Our target is a bacterial protein containing a Post-SET domain, or possibly one domain of that protein. The site we care about combines a largely hydrophobic helix with the loops and strands around it.

Here is the target sequence: MDSEVRFIYLEVFLVLYPSLFGSDPLFPSALDFEVRAKDETAGSGVFTFRSWQQGEVLARMSGHVIDEVRQHTLQISPDQHNFDPYFSGYFLHSCEPNISLDMNTMLVTALSDIPSHSWLYMDYAETEDYLFKSFPCGCATPSCRGWVYGRLQQPEAELSAEQAGYAGMLGDRS

And here is our starting design, a minibinder of 80 residues: VDEDDDEVRELLANGGNRYTDAQLDRMLKRFIKQYLKRQAEFLRFQGKSDAEVRRQTEELRRFLDANLDDMFEMFRDMMN

Co-folded model of the target and the binder:
């Protein structure tokens, strides 16, 4: 196998996105990240093998742009959502996140030092105007808000006992 | 099986260390498994039937297997 073909194979093979998304040195690598089952409550999440320093860019996100909210979408604008079942659609929620997302540049940045062998957490209220349904937060951090809402959703008065029993979380539980 | 997955995950977390050929072989086989899983999900997103997904991923698997020795040498050069 000649060196040109060899390099093409390895790069495509290790990048989490399909090759049709193009080539980008910031696309997430299987050497750094894994979409992994975490537990029955959280479902799957994104796990990092390496450590990251605060402010370091972890990756550039990509996906399929669609016009509706569904599992594995992240909001780009009120009418456009990035459907990413390969990487960023699996980010877990925490009220004390360790990553920040810029949905204009598609960059993922470390909010704090992230040790190797860590799960990646975002705050869904930073990107999502509306979640498909709100859900009880399991992050167990000191700042936990108890429930996860989109930033334009109504106060807890609309989260009745029926809604508290709803477990089909958008984007977090697979 | 879970212990093999945990071992590979630990190796990745310790990146920058020199790896033995046996460690690299396990890492590469795991990467191939994960790659085939992602390709299958991509085909499902495109609306392919389960039968088409199985057929195309099996074809891809056979292609990777036929080139595995060359892939291993490239992987070893990259990692060490």

Every structure and outcome we discuss is a computational prediction, and none comes from an assay.

Let's get our bearings. The binder's second helix gathers L28, F31, I32 and Y35 around the target's F13, then continues along the site with R38, F42 and F45. Its first helix lies against the target's F49 and H117, while its third reaches the target's L10 and L14. We make each mutant from the best design so far, called the baseline, and compare the two.

## Mutant 1: E41I

We begin in the second helix, where the binder's E41 makes no lasting contact with the target. Putting isoleucine there is expected to enhance affinity.

The new side chain rests against the target's P85 and Y86. Proline and tyrosine rings offer nonpolar surface, which probably suits a branched hydrocarbon better than a charged glutamate. E41I joins the baseline.

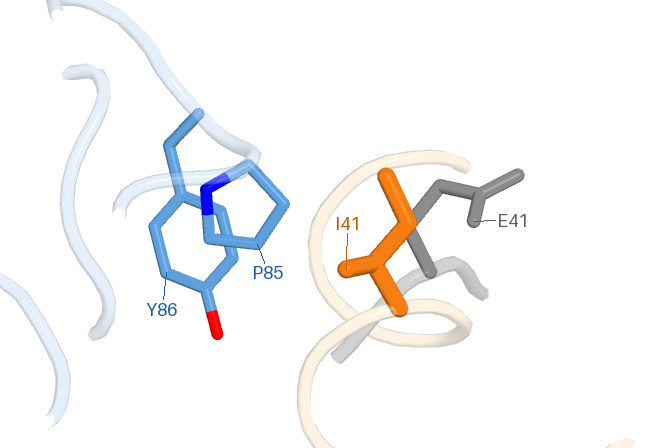
E41I beside the target's P85 and Y86, with the old side chain in gray, the new one in orange and target residues in blue. The close-ups each come from a single predicted structure, whose polar contacts are dashed; a bond that most other predictions lack is treated as absent in the text.

## Mutant 2: I41V + E59K

Now we trim that isoleucine, on the target's P85 and Y86, to valine. We also reverse the charge of the binder's E59, a third-helix residue with no consistent target partner. The pair comes out about level in the prediction, so the baseline stays.

V41 touches the same rings, and K59 finds no partner either. Contacts with the target's Y9, V12 and L31 disappear elsewhere. A smaller hydrophobic residue seems adequate at 41, though we haven't seen it alone.

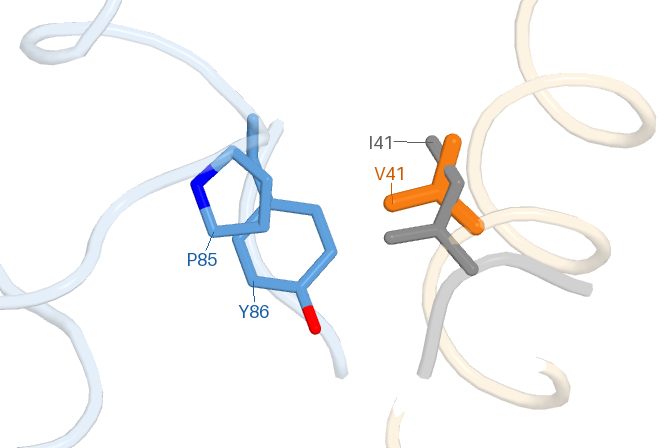
I41V with the target's P85 and Y86.

## Mutant 3: F42L

Next door, the binder's F42 nestles among the target's P18, L20, H64 and Y86. Exchanging it for leucine is predicted to be tolerated, with no gain to carry forward.

Leucine keeps only P18 and L20. The binder shifts, its R38 reaching the target's Y86 while its first helix loses some contacts. Apparently the aromatic ring is dispensable.

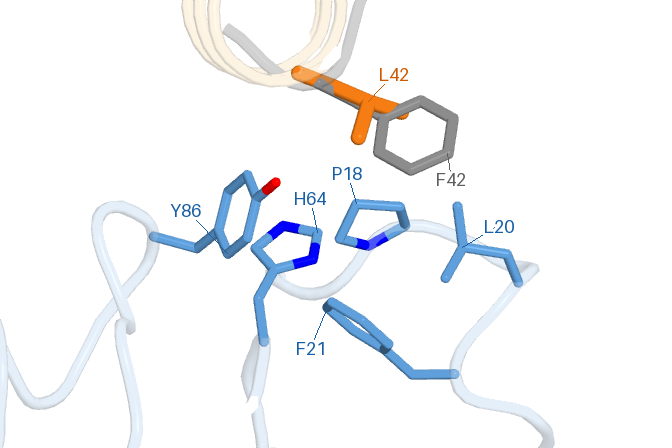
F42L among the target's P18, L20, F21, H64 and Y86.

## Mutant 4: F45H

One turn along, the binder's F45 lies against the target's H64 and F83. What about histidine? By the model, this mutant is about as likely to bind as the baseline, which we keep.

Histidine preserves both contacts and adds a hydrogen bond to H64, while the binder's F42 loses touch with that residue. The gain and the loss may simply cancel.

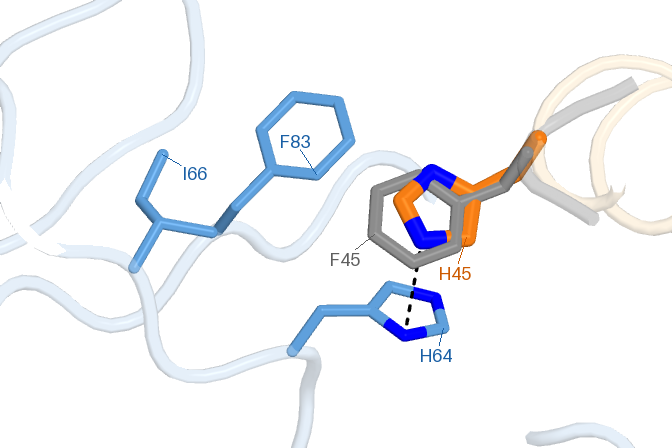
F45H near the target's H64, I66 and F83.

## Mutant 5: R38E

The binder's R38, also in the second helix, hydrogen bonds to the target backbone at F13, V15 and L16, and leans on L16 as well. We make it glutamate. The replacement is predicted to be severely damaging, and we discard it.

The model can no longer place the binder reliably, so we have no new contacts to read. Chemistry suggests a reason: arginine donates hydrogen bonds to backbone carbonyl oxygens, whereas glutamate cannot, and its negative charge would tend to repel them.

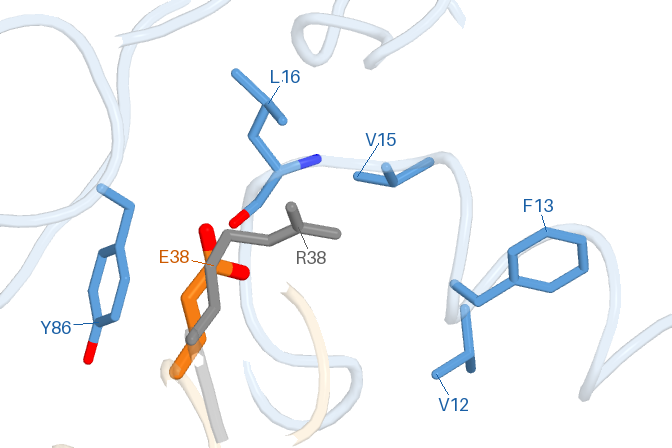
R38E laid onto the earlier design's pose, with the target's V12, F13, V15, L16 and Y86.

## Mutant 6: R9Y

Over in the first helix, the binder's R9 touches the target's F49 and R36, putting like charges close together. With tyrosine there, expected affinity is essentially unchanged, and arginine stays.

Tyrosine keeps both neighbors and hydrogen bonds to R36, and a backbone hydrogen bond forms with the target's H117. You might expect that to help, and the contacts don't explain why it doesn't.

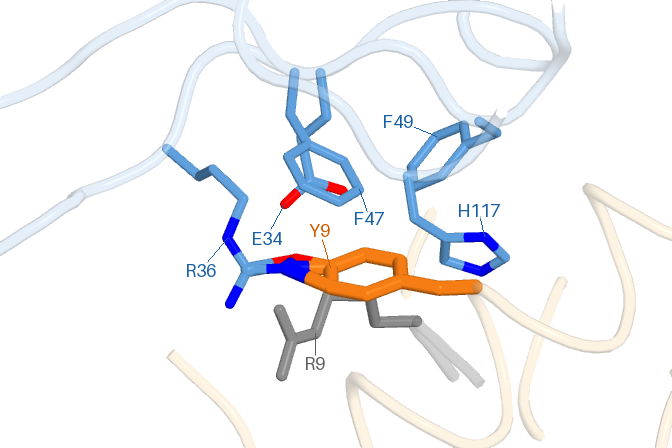
R9Y with the target's E34, R36, F47, F49 and H117.

## Mutant 7: R38F

Back to the binder's R38 and its hydrogen bonds to the target backbone, this time with phenylalanine. The replacement is expected to reduce affinity, so we leave it behind.

The ring finds the target's L16, V35 and Y86, but the hydrogen bonds vanish, the binder shifts, and its first helix sheds contacts. Both replacements at 38 remove a hydrogen bond donor, and nonpolar packing seems to make up only part of the loss.

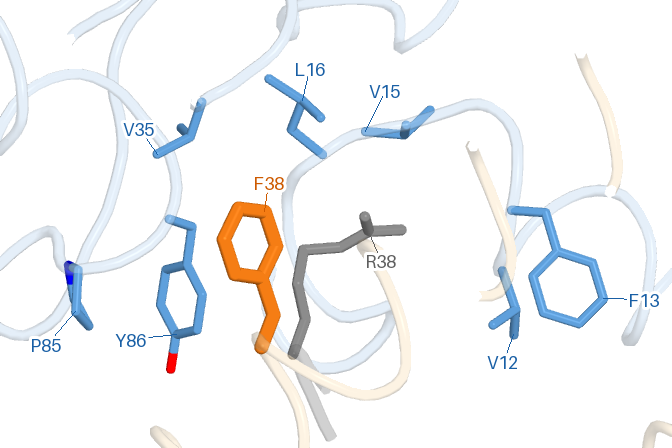
R38F with target residues including F13, V15, L16, V35 and Y86.

## Mutant 8: Y35L + F75A

Here we replace two binder aromatics. Y35, in the second helix, covers the target's V12 and F13, while F75, in the third, only grazes the target's L10. With leucine and alanine in their places, the mutant comes out far behind in the prediction and is dropped.

No dependable bound arrangement emerges. Leucine may cover the target helix poorly, or alanine may leave a hole between the binder's own helices. We can't assign the damage to either replacement alone.

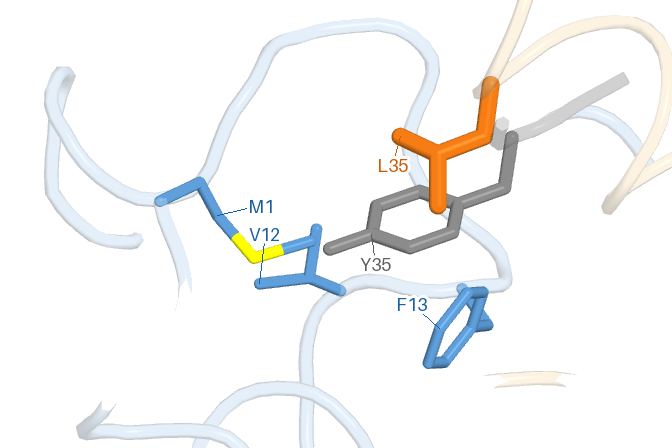
Y35L with the target's M1, V12 and F13.

## Mutant 9: F45Q

Let's revisit the binder's F45, on the target's H64 and F83, and put in glutamine. By the model, this mutant is more likely to bind, and it becomes the baseline.

Glutamine keeps F83 and trades H64 for the target's P85. The binder also shifts: its Q34 meets the target's E34, its F63 meets the target's I8, and its R30 comes near the like-charged target R36. Contacts with the target's V12 and H117 are lost. The benefit may come from this repositioning, but no single contact accounts for it.

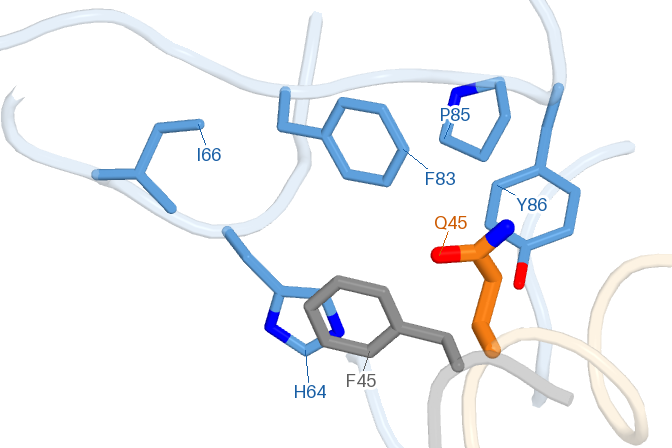
F45Q among the target's H64, I66, F83, P85 and Y86.

## Mutant 10: R30F + Q45F

That R30, in the binder's second helix, has mixed surroundings: a salt bridge to the target's E34, with the positive R36 close by. We make it phenylalanine, and return the binder's Q45, on the target's F83 and P85, to phenylalanine too. The combination is predicted to be advantageous, and we carry both forward.

F30 only brushes the target's E34 and F49, and F45 is back on H64 and F83. The binder's R9 regains a salt bridge with the target's E34, and contacts with the target's V12 and H117 return as some others fade.

Notice that this design differs from mutant 1 only by R30F, and ranks above it, so R30F earns credit when F45 is present. Relief of repulsion near the target's R36 is a plausible reason. Whether restoring F45 itself helps, we can't tell.

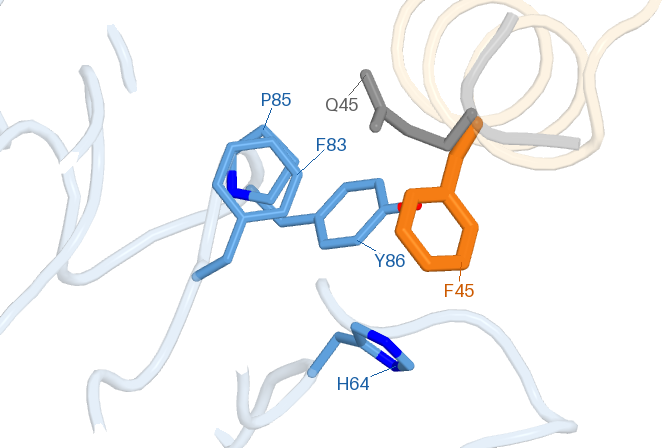
Q45F with the target's H64, F83, P85 and Y86.

## Mutant 11: M78L

In the third helix, the binder's M78 spans the target's L10 and L14. Leucine in its place is about equal by the score, so we retain methionine.

The shorter side chain reaches only L10. Losing L14 may matter little because the binder's F31 also covers it.

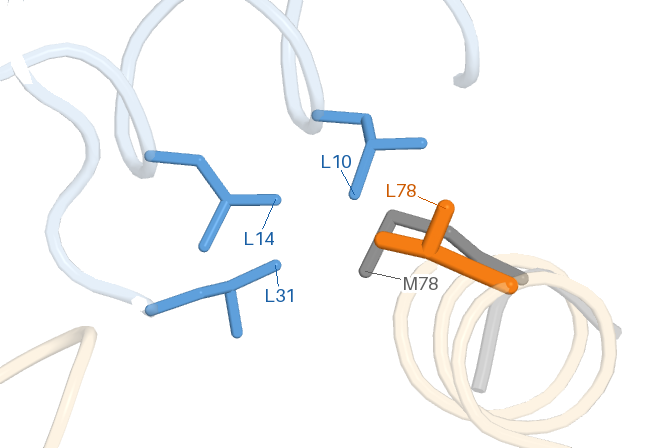
M78L near the target's L10, L14 and L31.

## Mutant 12: E10Q + M74Q

Now we put glutamine at the binder's E10, in the first helix without a regular target contact, and at its M74, in the third helix against the target's R6. Together they are predicted to be tolerated, and the baseline holds.

Q10 just reaches the target's H117, while Q74 leaves R6 and skims the target's L10. The methionine's contact seems to contribute little, unless the replacements offset each other.

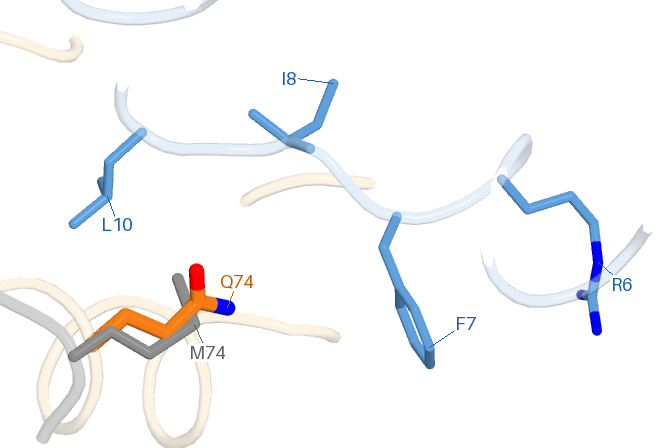
M74Q beside the target's R6, F7, I8 and L10.

## Mutant 13: A13T + F42W

This time we enlarge two binder residues. A13, in the first helix, touches the target's H117 and makes a backbone hydrogen bond to its S116. F42 sits on the target's P18, L20 and Y86. The prediction puts the mutant neither ahead nor behind, and we keep neither replacement.

Threonine hydrogen bonds to H117, but the bond to S116 goes. Tryptophan meets the same partners as phenylalanine, so its extra bulk seems to buy nothing.

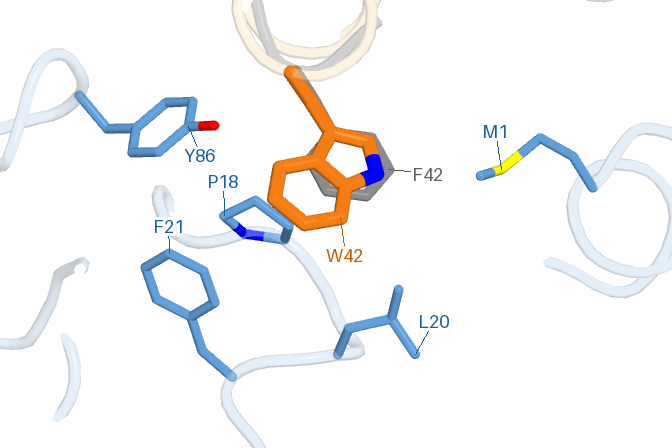
F42W with the target's M1, P18, L20, F21 and Y86.

## Mutant 14: E10Q + T57V

E10Q appears again, now with T57V in the binder's third helix. Neither original residue consistently touches the target. Expected affinity hardly moves, and the baseline is unchanged.

Q10 again grazes the target's H117, and V57 finds no target partner. Both positions are probably too peripheral for these modest changes to count.

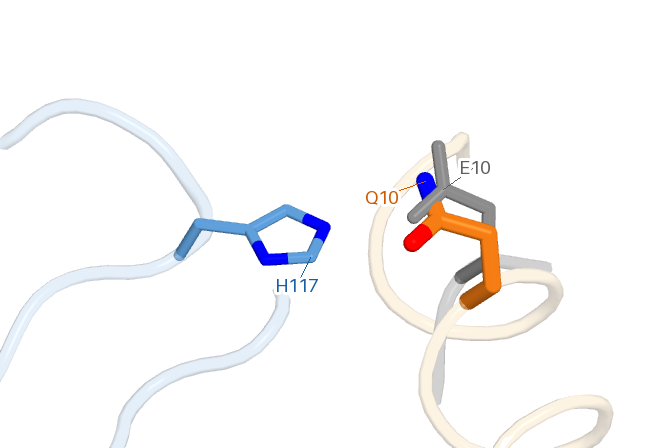
E10Q and the target's H117.

## Mutant 15: R9S

In this baseline, the binder's R9 forms a salt bridge with the target's E34, lies near its R36 and touches its F49. We shrink it to serine. The model finds binding about equally likely, so arginine remains.

Serine still touches F49 and hydrogen bonds to the target's R36 and H117, while the binder's F30 settles against F49. These gains, along with less repulsion, may balance the missing salt bridge.

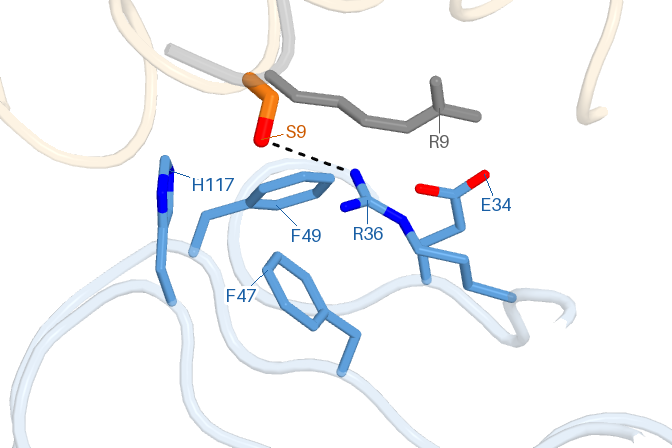
R9S among the target's E34, R36, F47, F49 and H117.

## Mutant 16: F42Y

We add a hydroxyl to the binder's F42, on the target's P18, L20 and Y86. Tyrosine is predicted to be neutral, and we don't adopt it.

It keeps those partners and also reaches the target's H64. Every side chain we've seen at 42 covers P18 and L20, which may be this position's main job.

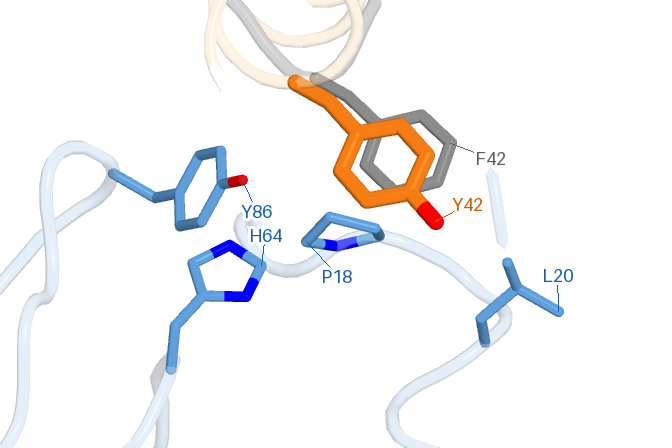
F42Y with the target's P18, L20, H64 and Y86.

## The design and its interface

Our best design overall is mutant 10, which carries R30F + E41I relative to the start and comes out far ahead of it in the prediction.

Here is its sequence: VDEDDDEVRELLANGGNRYTDAQLDRMLKFFIKQYLKRQAIFLRFQGKSDAEVRRQTEELRRFLDANLDDMFEMFRDMMN

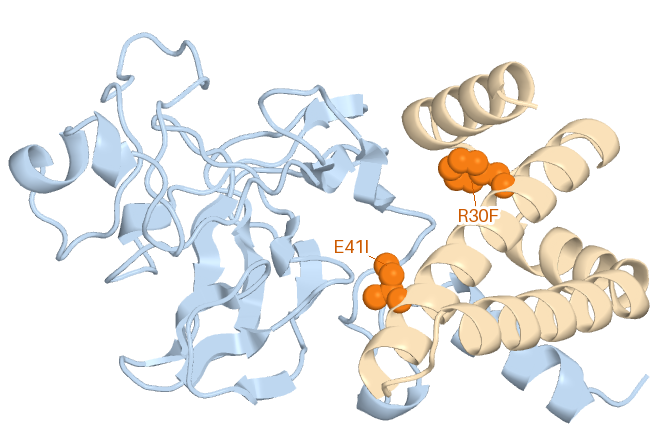
The whole final complex, with the target in pale blue, the binder in pale orange and side chains that differ from the start as orange spheres.

So what does this target want? The predictions favor a hydrophobic face around its F13, supplied in this confidently modelled interface by the binder's L28, F31, I32, Y35 and M71, though we never vary these singly. Beside that face, they favor arginine at binder position 38, donating hydrogen bonds to the target backbone.

Farther along the binder, they favor a branched hydrophobic residue at 41, against the target's P85 and Y86, and accept leucine or an aromatic at 42. At 30, phenylalanine is preferred to arginine, perhaps because the target's R36 is near. Binder positions 9 and 45 accept both polar and aromatic side chains, and added hydrogen bonds there bring no clear predicted gain.

What the predictions tell us to avoid is giving up the binder's R38, especially for a negative charge, and stripping the aromatic rings from its Y35 and F75 together.